# Nanobody substitutions against a clostridial LpdD-like protein

The target is an LpdD-like chaperone-like domain-containing protein from Clostridia: MGGIKNMTEQWTPKTLHLEIPLSFSSLHLQLQFVGEDLSVLVYGGEHAHIGCTVLSIPRPSLTDSQKTSCTSSVLNVTGHKDEIICRYLSEVITCKYNRTTVCSGGFHCDNLNSEQIQEIVDAVKTSCIDLFKEKGE

The starting binder is a nanobody (VHH) of 114 residues: QVQLVETGGGLVQPGGSLRLSCTASGFTSSYYLRTWYRQAPGKQRELVAVISRSGRLLNYTDSVRGRFTISRDNTKNMVYLQMNSLKPEDTAVYYCNVLFNLSWGQGTQVTVSS

Backbone model:
Amino acid sequence: MGGIKNMTEQWTPKTLHLEIPLSFSSLHLQLQFVGEDLSVLVYGGEHAHIGCTVLSIPRPSLTDSQKTSCTSSVLNVTGHKDEIICRYLSEVITCKYNRTTVCSGGFHCDNLNSEQIQEIVDAVKTSCIDLFKEKGE
Amino acid sequence: QVQLVETGGGLVQPGGSLRLSCTASGFTSSYYLRTWYRQAPGKQRELVAVISRSGRLLNYTDSVRGRFTISRDNTKNMVYLQMNSLKPEDTAVYYCNVLFNLSWGQGTQVTVSS
């Protein structure tokens, strides 16, 4: 006779890991699904660290209630670059998929120059578009 | 709702190859990150491979790296998994999915035995 379906296997969070190449290093994205919510860890460089944490919660847009906007809470530990990375990832995912998202981490190397910092920011933005946006957007 | 159909499984000997295909329909959706998972008897479903919309970002679980290749044809809305140098440990039901979809297709059985 048939038994009860094993529910515990369906509750294991799914984890995806992606590498974003840079000319001088790599960034790593770890996406962990918590039910319908997403936890994102971004890291790379000489020493992995938590430079920023951004929690984004979906809200109807103030200018168009048919579109999703978000409200973010930001906890900074270190410099501005890590906030840019974490906020961008968290907010794009939240606004696109209407789901609570948290993004934590950062990229750390000593002596980054401004071109390397811009490359990191651009790579995160380009990869986020490739991963999460629809065709023609 | 997304509907997922996996095909291409079968019985092969160790060292053999198979190519799995995934069709997805019911896509009104903005979901472009595509995945392959597998589930062996008595084990949890595990990630095998992932590919971004352009194909530029991808990854594999360590046990299949170098042997399996994920690819996609966006004009046909198809995702593939080329599996080479198959081992008995690759025996599982293989599933494709898209980001944030919590429902699964029927999967396709891959059996590697001598």

The site spans target strands (Leu16, His17, Phe33, Leu38), helices (Tyr97, Ser127, Asp130, Leu131, Phe132) and loops (Arg99, Glu134, Lys135). In the starting model, the binder's CDR1 meets Leu16, Leu131 and Glu134, CDR2 lies around Asp130 and reaches His17, and CDR3 covers the largely nonpolar patch around Phe33 and Tyr97. Numbering is sequential along each chain and follows no antibody scheme.

Structures and effects on binding alike come from a predictive model and its rating of the interface; none is measured. Each round makes a substitution in the incumbent, the best design so far, and is compared with it.

Round 1. Leu102Asn changes a CDR3 leucine that only grazes target Gly35 and Glu36. Predicted binding is improved, and the variant becomes the incumbent. Asn102 just brushes target Glu9, while binder Tyr32 gains a hydrogen bond to target Glu134. A polar amide may suit this lightly engaged position better than a hydrophobic side chain, though the local contacts explain little.

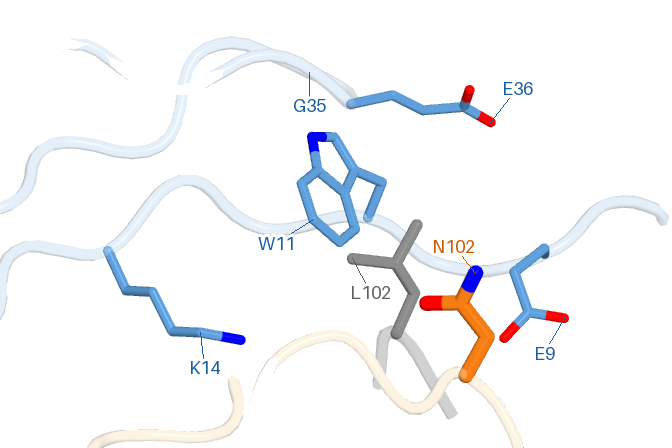
Leu102Asn is shown with the old side chain in gray, the new one in orange, and target Glu9, Trp11, Lys14, Gly35 and Glu36 in blue. These views use one predicted model apiece and draw its polar contacts as dashes; a bond that most other predictions lack is treated as absent in the text.

Round 2. Ser30Asp puts a negative charge on a CDR1 position that has no consistent target contact in the incumbent. Computed binding goes down, so serine stays. Asp30 finds no partner either. Binder Asn59 gains a hydrogen bond to target His17, but binder Ser52 stops resting against target Asp130. The acid may be unwelcome at a site containing Asp130 and Glu134, although no direct contact shows this.

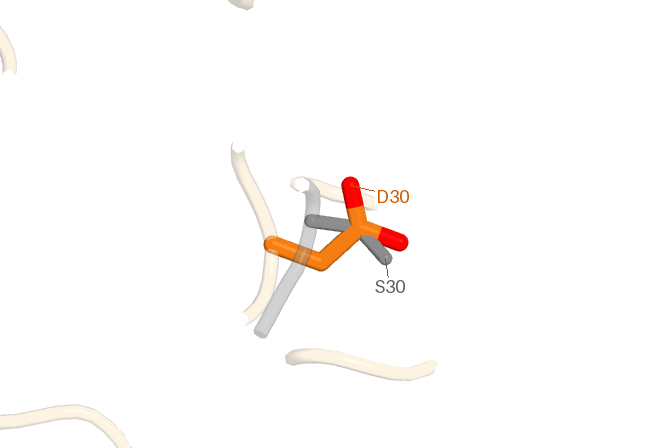
Ser30Asp is shown with no target residue close enough to draw.

Round 3. Arg53Ala shortens a CDR2 residue that lies against target Lys135 and hydrogen bonds to target Asp130 through its backbone. Predicted affinity is lower, and arginine is kept. Alanine preserves the backbone bonds but loses the Lys135 contact, and binder Ser52 and Leu57 lose their packing against target Asp130 and Ser127, respectively. The long arginine side chain probably supplies contact surface that backbone bonds cannot replace.

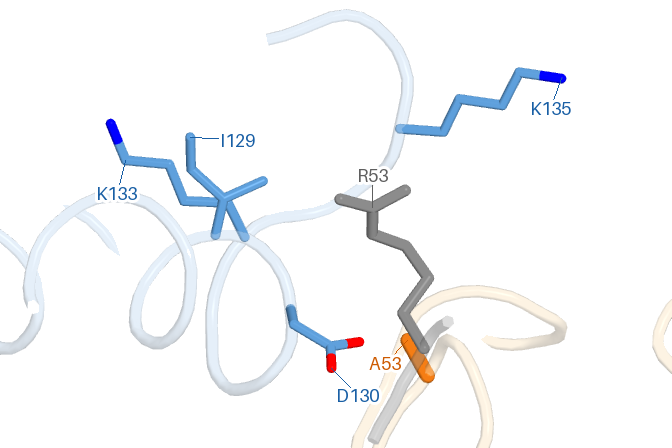
Arg53Ala is shown beside target Ile129, Asp130, Lys133 and Lys135.

Round 4. Tyr31Glu replaces a CDR1 aromatic residue that has only a glancing contact with target Lys135. The variant is inferior by the score and is set aside. Glu31 has no lasting contact, and its binder neighbors lose some of theirs: Tyr32 its hydrogen bond to target Glu134, Ser52 its packing against target Asp130, and Arg53 a backbone bond to Asp130. Either the missing ring or the added negative charge could be shifting the loops.

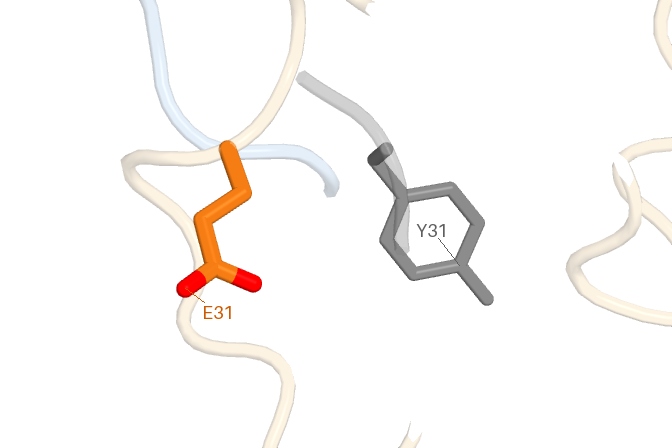
Tyr31Glu is shown with the old binder laid onto the new pose and no target residue within drawing range.

Round 5. Leu57Thr places a smaller, more polar residue where CDR2 rests on target Ser127 and Leu131. Predicted binding is greatly reduced, and the incumbent stands. The model cannot place the variant reliably, so there are no new contacts to read. Leucine's particular reach and shape probably fit this face of the helix in a way that threonine, which branches close to the backbone, cannot reproduce.

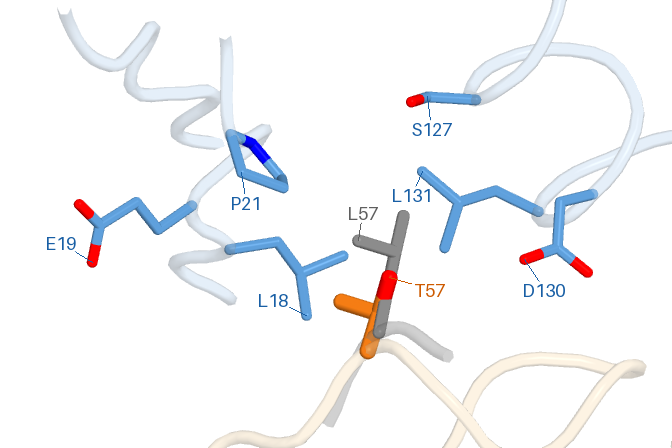
Leu57Thr is laid onto the earlier design's pose, with target Leu18, Glu19, Pro21, Ser127, Asp130 and Leu131.

Round 6. Leu58Asn alters the next CDR2 residue, which only skims target Leu18. Computed binding goes down sharply, and the substitution is dropped. No trustworthy bound arrangement emerges. So slight a contact does not explain so large an effect; the leucine may instead support the shape of the binder segment that presents Leu57 and Asn59.

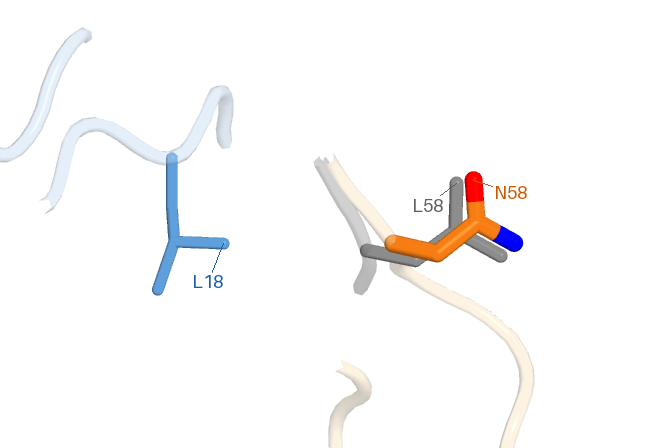
Leu58Asn is laid onto the earlier design's pose, next to target Leu18.

Round 7. Leu57Phe exchanges the leucine lying on target Ser127 and Leu131 for a larger, aromatic residue. It is predicted to destabilize the complex severely, so leucine remains. The variant's position on the target is uncertain. Together with round 5, this suggests that hydrophobicity alone is not enough: threonine may be too short or polar, and phenylalanine too bulky or flat.

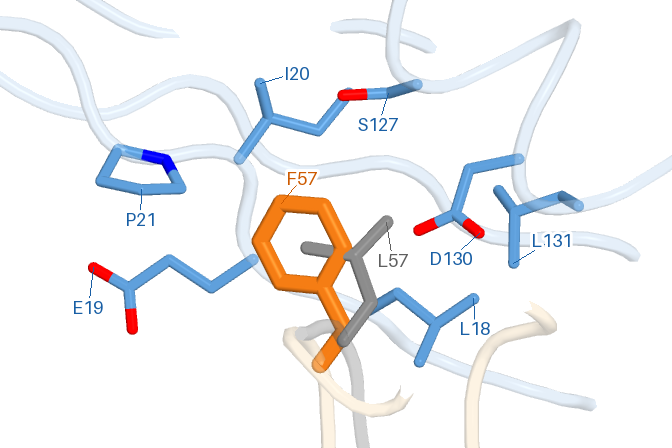
Leu57Phe is laid onto the earlier design's pose, among target residues including Leu18, Ile20, Ser127 and Leu131.

Round 8. Thr28Asp changes a CDR1 residue that hydrogen bonds to target Glu134. Predicted affinity is much lower, and threonine is retained. Asp28 holds no steady contact, and binder Tyr32 also loses its bond to Glu134. Binder Ser52 no longer packs against target Asp130, although binder Arg53 gains a bond to the backbone of target Ile129. The likely cause is that a hydroxyl can donate a hydrogen bond to glutamate, whereas a charged carboxylate repels it.

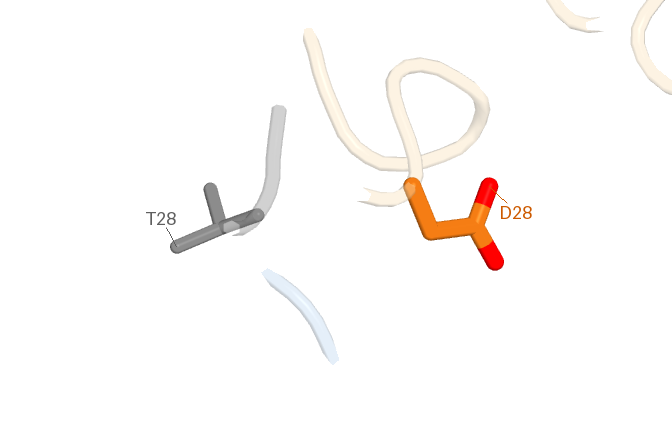
Thr28Asp is shown with the old binder laid onto the new pose and no target residue near enough to appear.

Round 9. Phe100Gln replaces the CDR3 ring that nestles among target Phe33, Leu38, Tyr97 and Arg99. By the score the variant is far inferior, and it is not carried forward. The model finds no dependable way to seat it. This mostly aromatic and aliphatic patch probably needs a broad nonpolar surface, and a glutamine buried here would give up hydrogen bonds to water for little return.

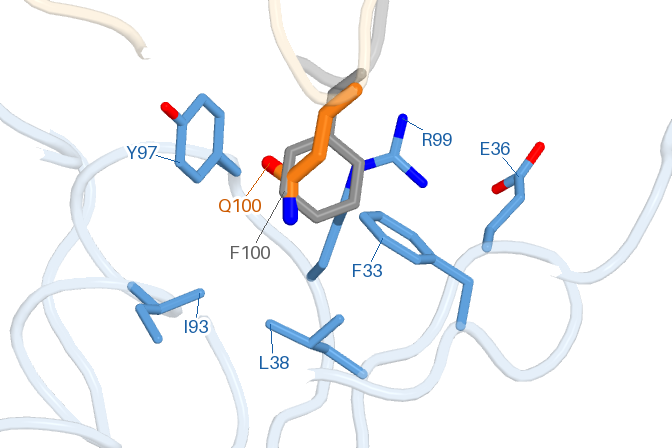
Phe100Gln is laid onto the earlier design's pose, with target Phe33, Glu36, Leu38, Ile93, Tyr97 and Arg99.

Round 10. Asn59Tyr enlarges a CDR2 residue that hydrogen bonds to the backbone of target His17. Computed binding goes down steeply, leaving the incumbent in place. The predicted complex is too uncertain to yield contacts. A compact amide is well suited to pairing with the backbone of a strand, and tyrosine probably both overshoots that partner and crowds the space.

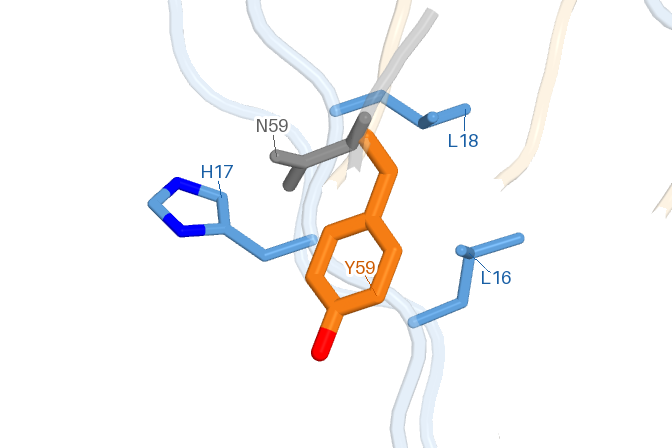
Asn59Tyr is shown beside target Leu16, His17 and Leu18.

Round 11. Arg53Ser puts a small hydroxyl side chain in place of the arginine that leans on target Lys135 and makes backbone bonds to target Asp130. Predicted binding is reduced, so arginine stays. Ser53 bonds to Asp130 through both its backbone and its side chain, and binder Asn59 gains a bond to target His17, but the Lys135 contact is gone. As with alanine, the lost reach seems to matter, and the new hydrogen bonds apparently do not repay it.

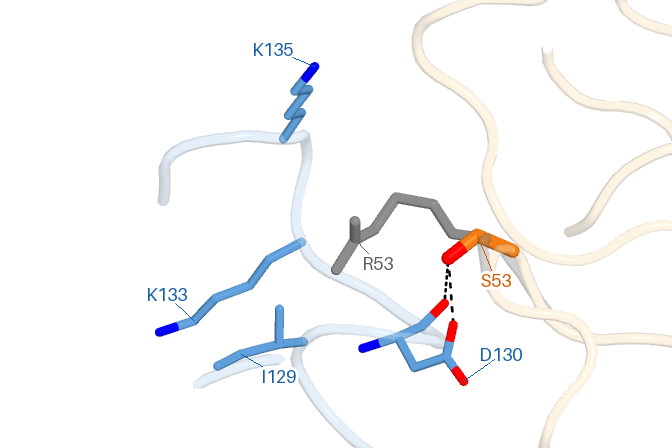
Arg53Ser is shown with target Ile129, Asp130, Lys133 and Lys135.

Round 12. Asn101Asp turns an amide into an acid at a CDR3 position with no persistent target contact. Predicted affinity is higher, and the new incumbent carries Asn101Asp + Leu102Asn. Asp101 also lacks a steady partner, and the contact changes appear in CDR1. Binder Ser30 gains a backbone-to-backbone hydrogen bond with target Lys135. Binder Tyr32 now packs against Lys135 and bonds to target Glu134 through its backbone instead of its side chain. The benefit therefore looks indirect, perhaps from a change in how the binder sits.

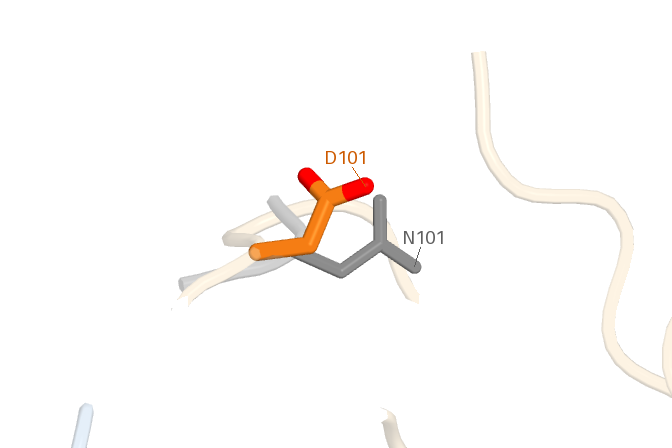
Asn101Asp is shown with no target residue close enough to draw.

Round 13. Arg56Gly removes a CDR2 side chain that hydrogen bonds to target Ser127. The substitution is predicted to destabilize the complex greatly and is discarded. Gly56 merely grazes target Asp130. In CDR1, Ser30 loses its backbone bond with target Lys135, while Tyr31 loses its packing against target Glu134 and Tyr32 its backbone bond to it. Binder Arg53 does gain a bond to the backbone of target Lys133, and binder Leu99 a contact with target Phe33. Losing the Ser127 bond, perhaps along with glycine's flexibility, may let the binder shift.

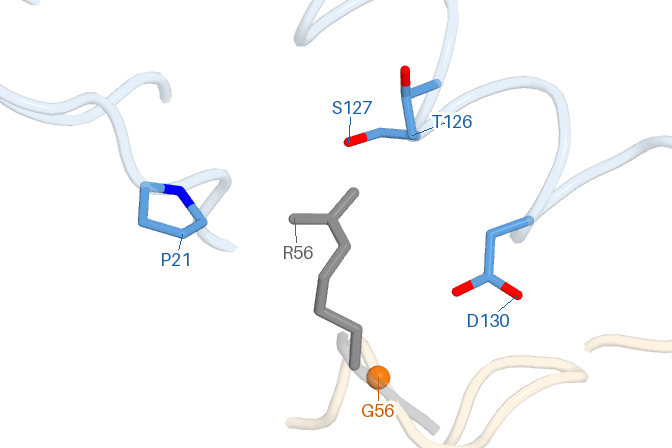
Arg56Gly is shown near target Pro21, Thr126, Ser127 and Asp130.

Round 14. Leu57Thr is now made in the incumbent carrying Asp101, where the leucine still rests on target Ser127 and Leu131. Predicted binding is again greatly reduced, and leucine is kept. The variant has no reliable placement. Getting the same result in both backgrounds supports the inference that this helix face favors leucine's size and shape.

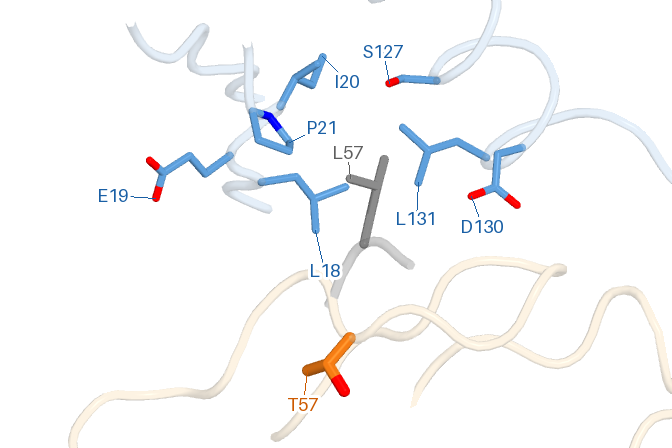
Leu57Thr is laid onto the earlier design's pose, among target residues including Ile20, Pro21, Ser127 and Leu131.

Round 15. Leu58Pro introduces a cyclic residue where the CDR2 leucine lightly brushes target Leu18. Predicted affinity is far lower, and the incumbent is unchanged. The model settles on no convincing complex. Proline restricts the backbone and removes its amide hydrogen, but asparagine also fares badly here, so the shared cause may be the loss of leucine's support for the local fold.

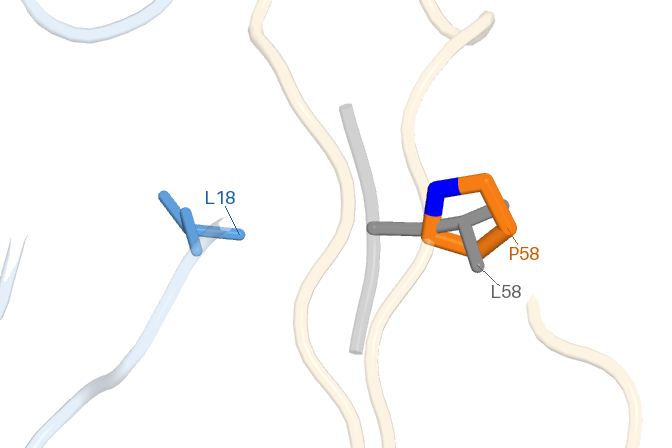
Leu58Pro is laid onto the earlier design's pose, beside target Leu18.

The best design overall is the round 12 variant, Asn101Asp + Leu102Asn: QVQLVETGGGLVQPGGSLRLSCTASGFTSSYYLRTWYRQAPGKQRELVAVISRSGRLLNYTDSVRGRFTISRDNTKNMVYLQMNSLKPEDTAVYYCNVLFDNSWGQGTQVTVSS

Its predicted binding is greatly improved over the start, and its modelled interface is moderately confident.

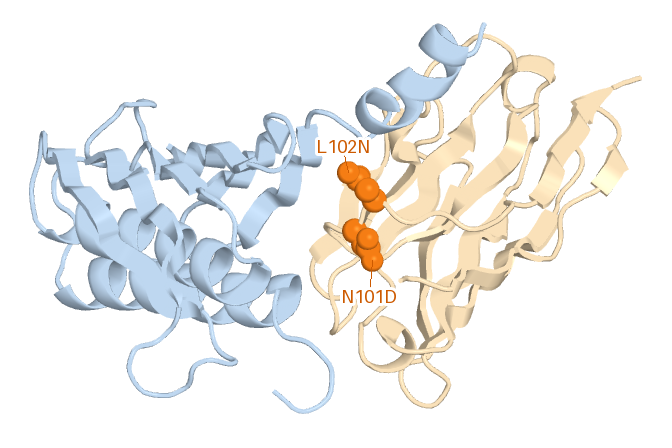
The whole final complex is shown with the target in pale blue, the binder in pale orange, and the side chains from Asn101Asp + Leu102Asn as orange spheres.

Against this target, the predictions favor a binder with well-fitted nonpolar anchors. An aromatic Phe100 covers target Phe33, Leu38, Tyr97 and Phe132, while Leu57 lies on target Ser127 and Leu131, where neither threonine nor phenylalanine can stand in. Around them, the predictions favor a compact Asn59 for the backbone of target His17, Arg56 for target Ser127, and a long Arg53, which bonds to target Asp130 through its backbone and in the final model packs against target Lys133 despite their like charge. Binder Ser52 and Ser54 also bond to Asp130, binder Tyr32 lies against target Glu134 and Lys135, and binder Arg34 forms a salt bridge with Glu134, though no round tests these positions.

The predictions disfavor acids at binder positions 28, 30 and 31, short replacements for Arg53 or Arg56, a bulky ring at 59, a polar amide at 100, and asparagine or proline in place of Leu58, slight as its contact is. They favor small polar side chains beside the aromatic anchor in CDR3, with aspartate at 101 and asparagine at 102.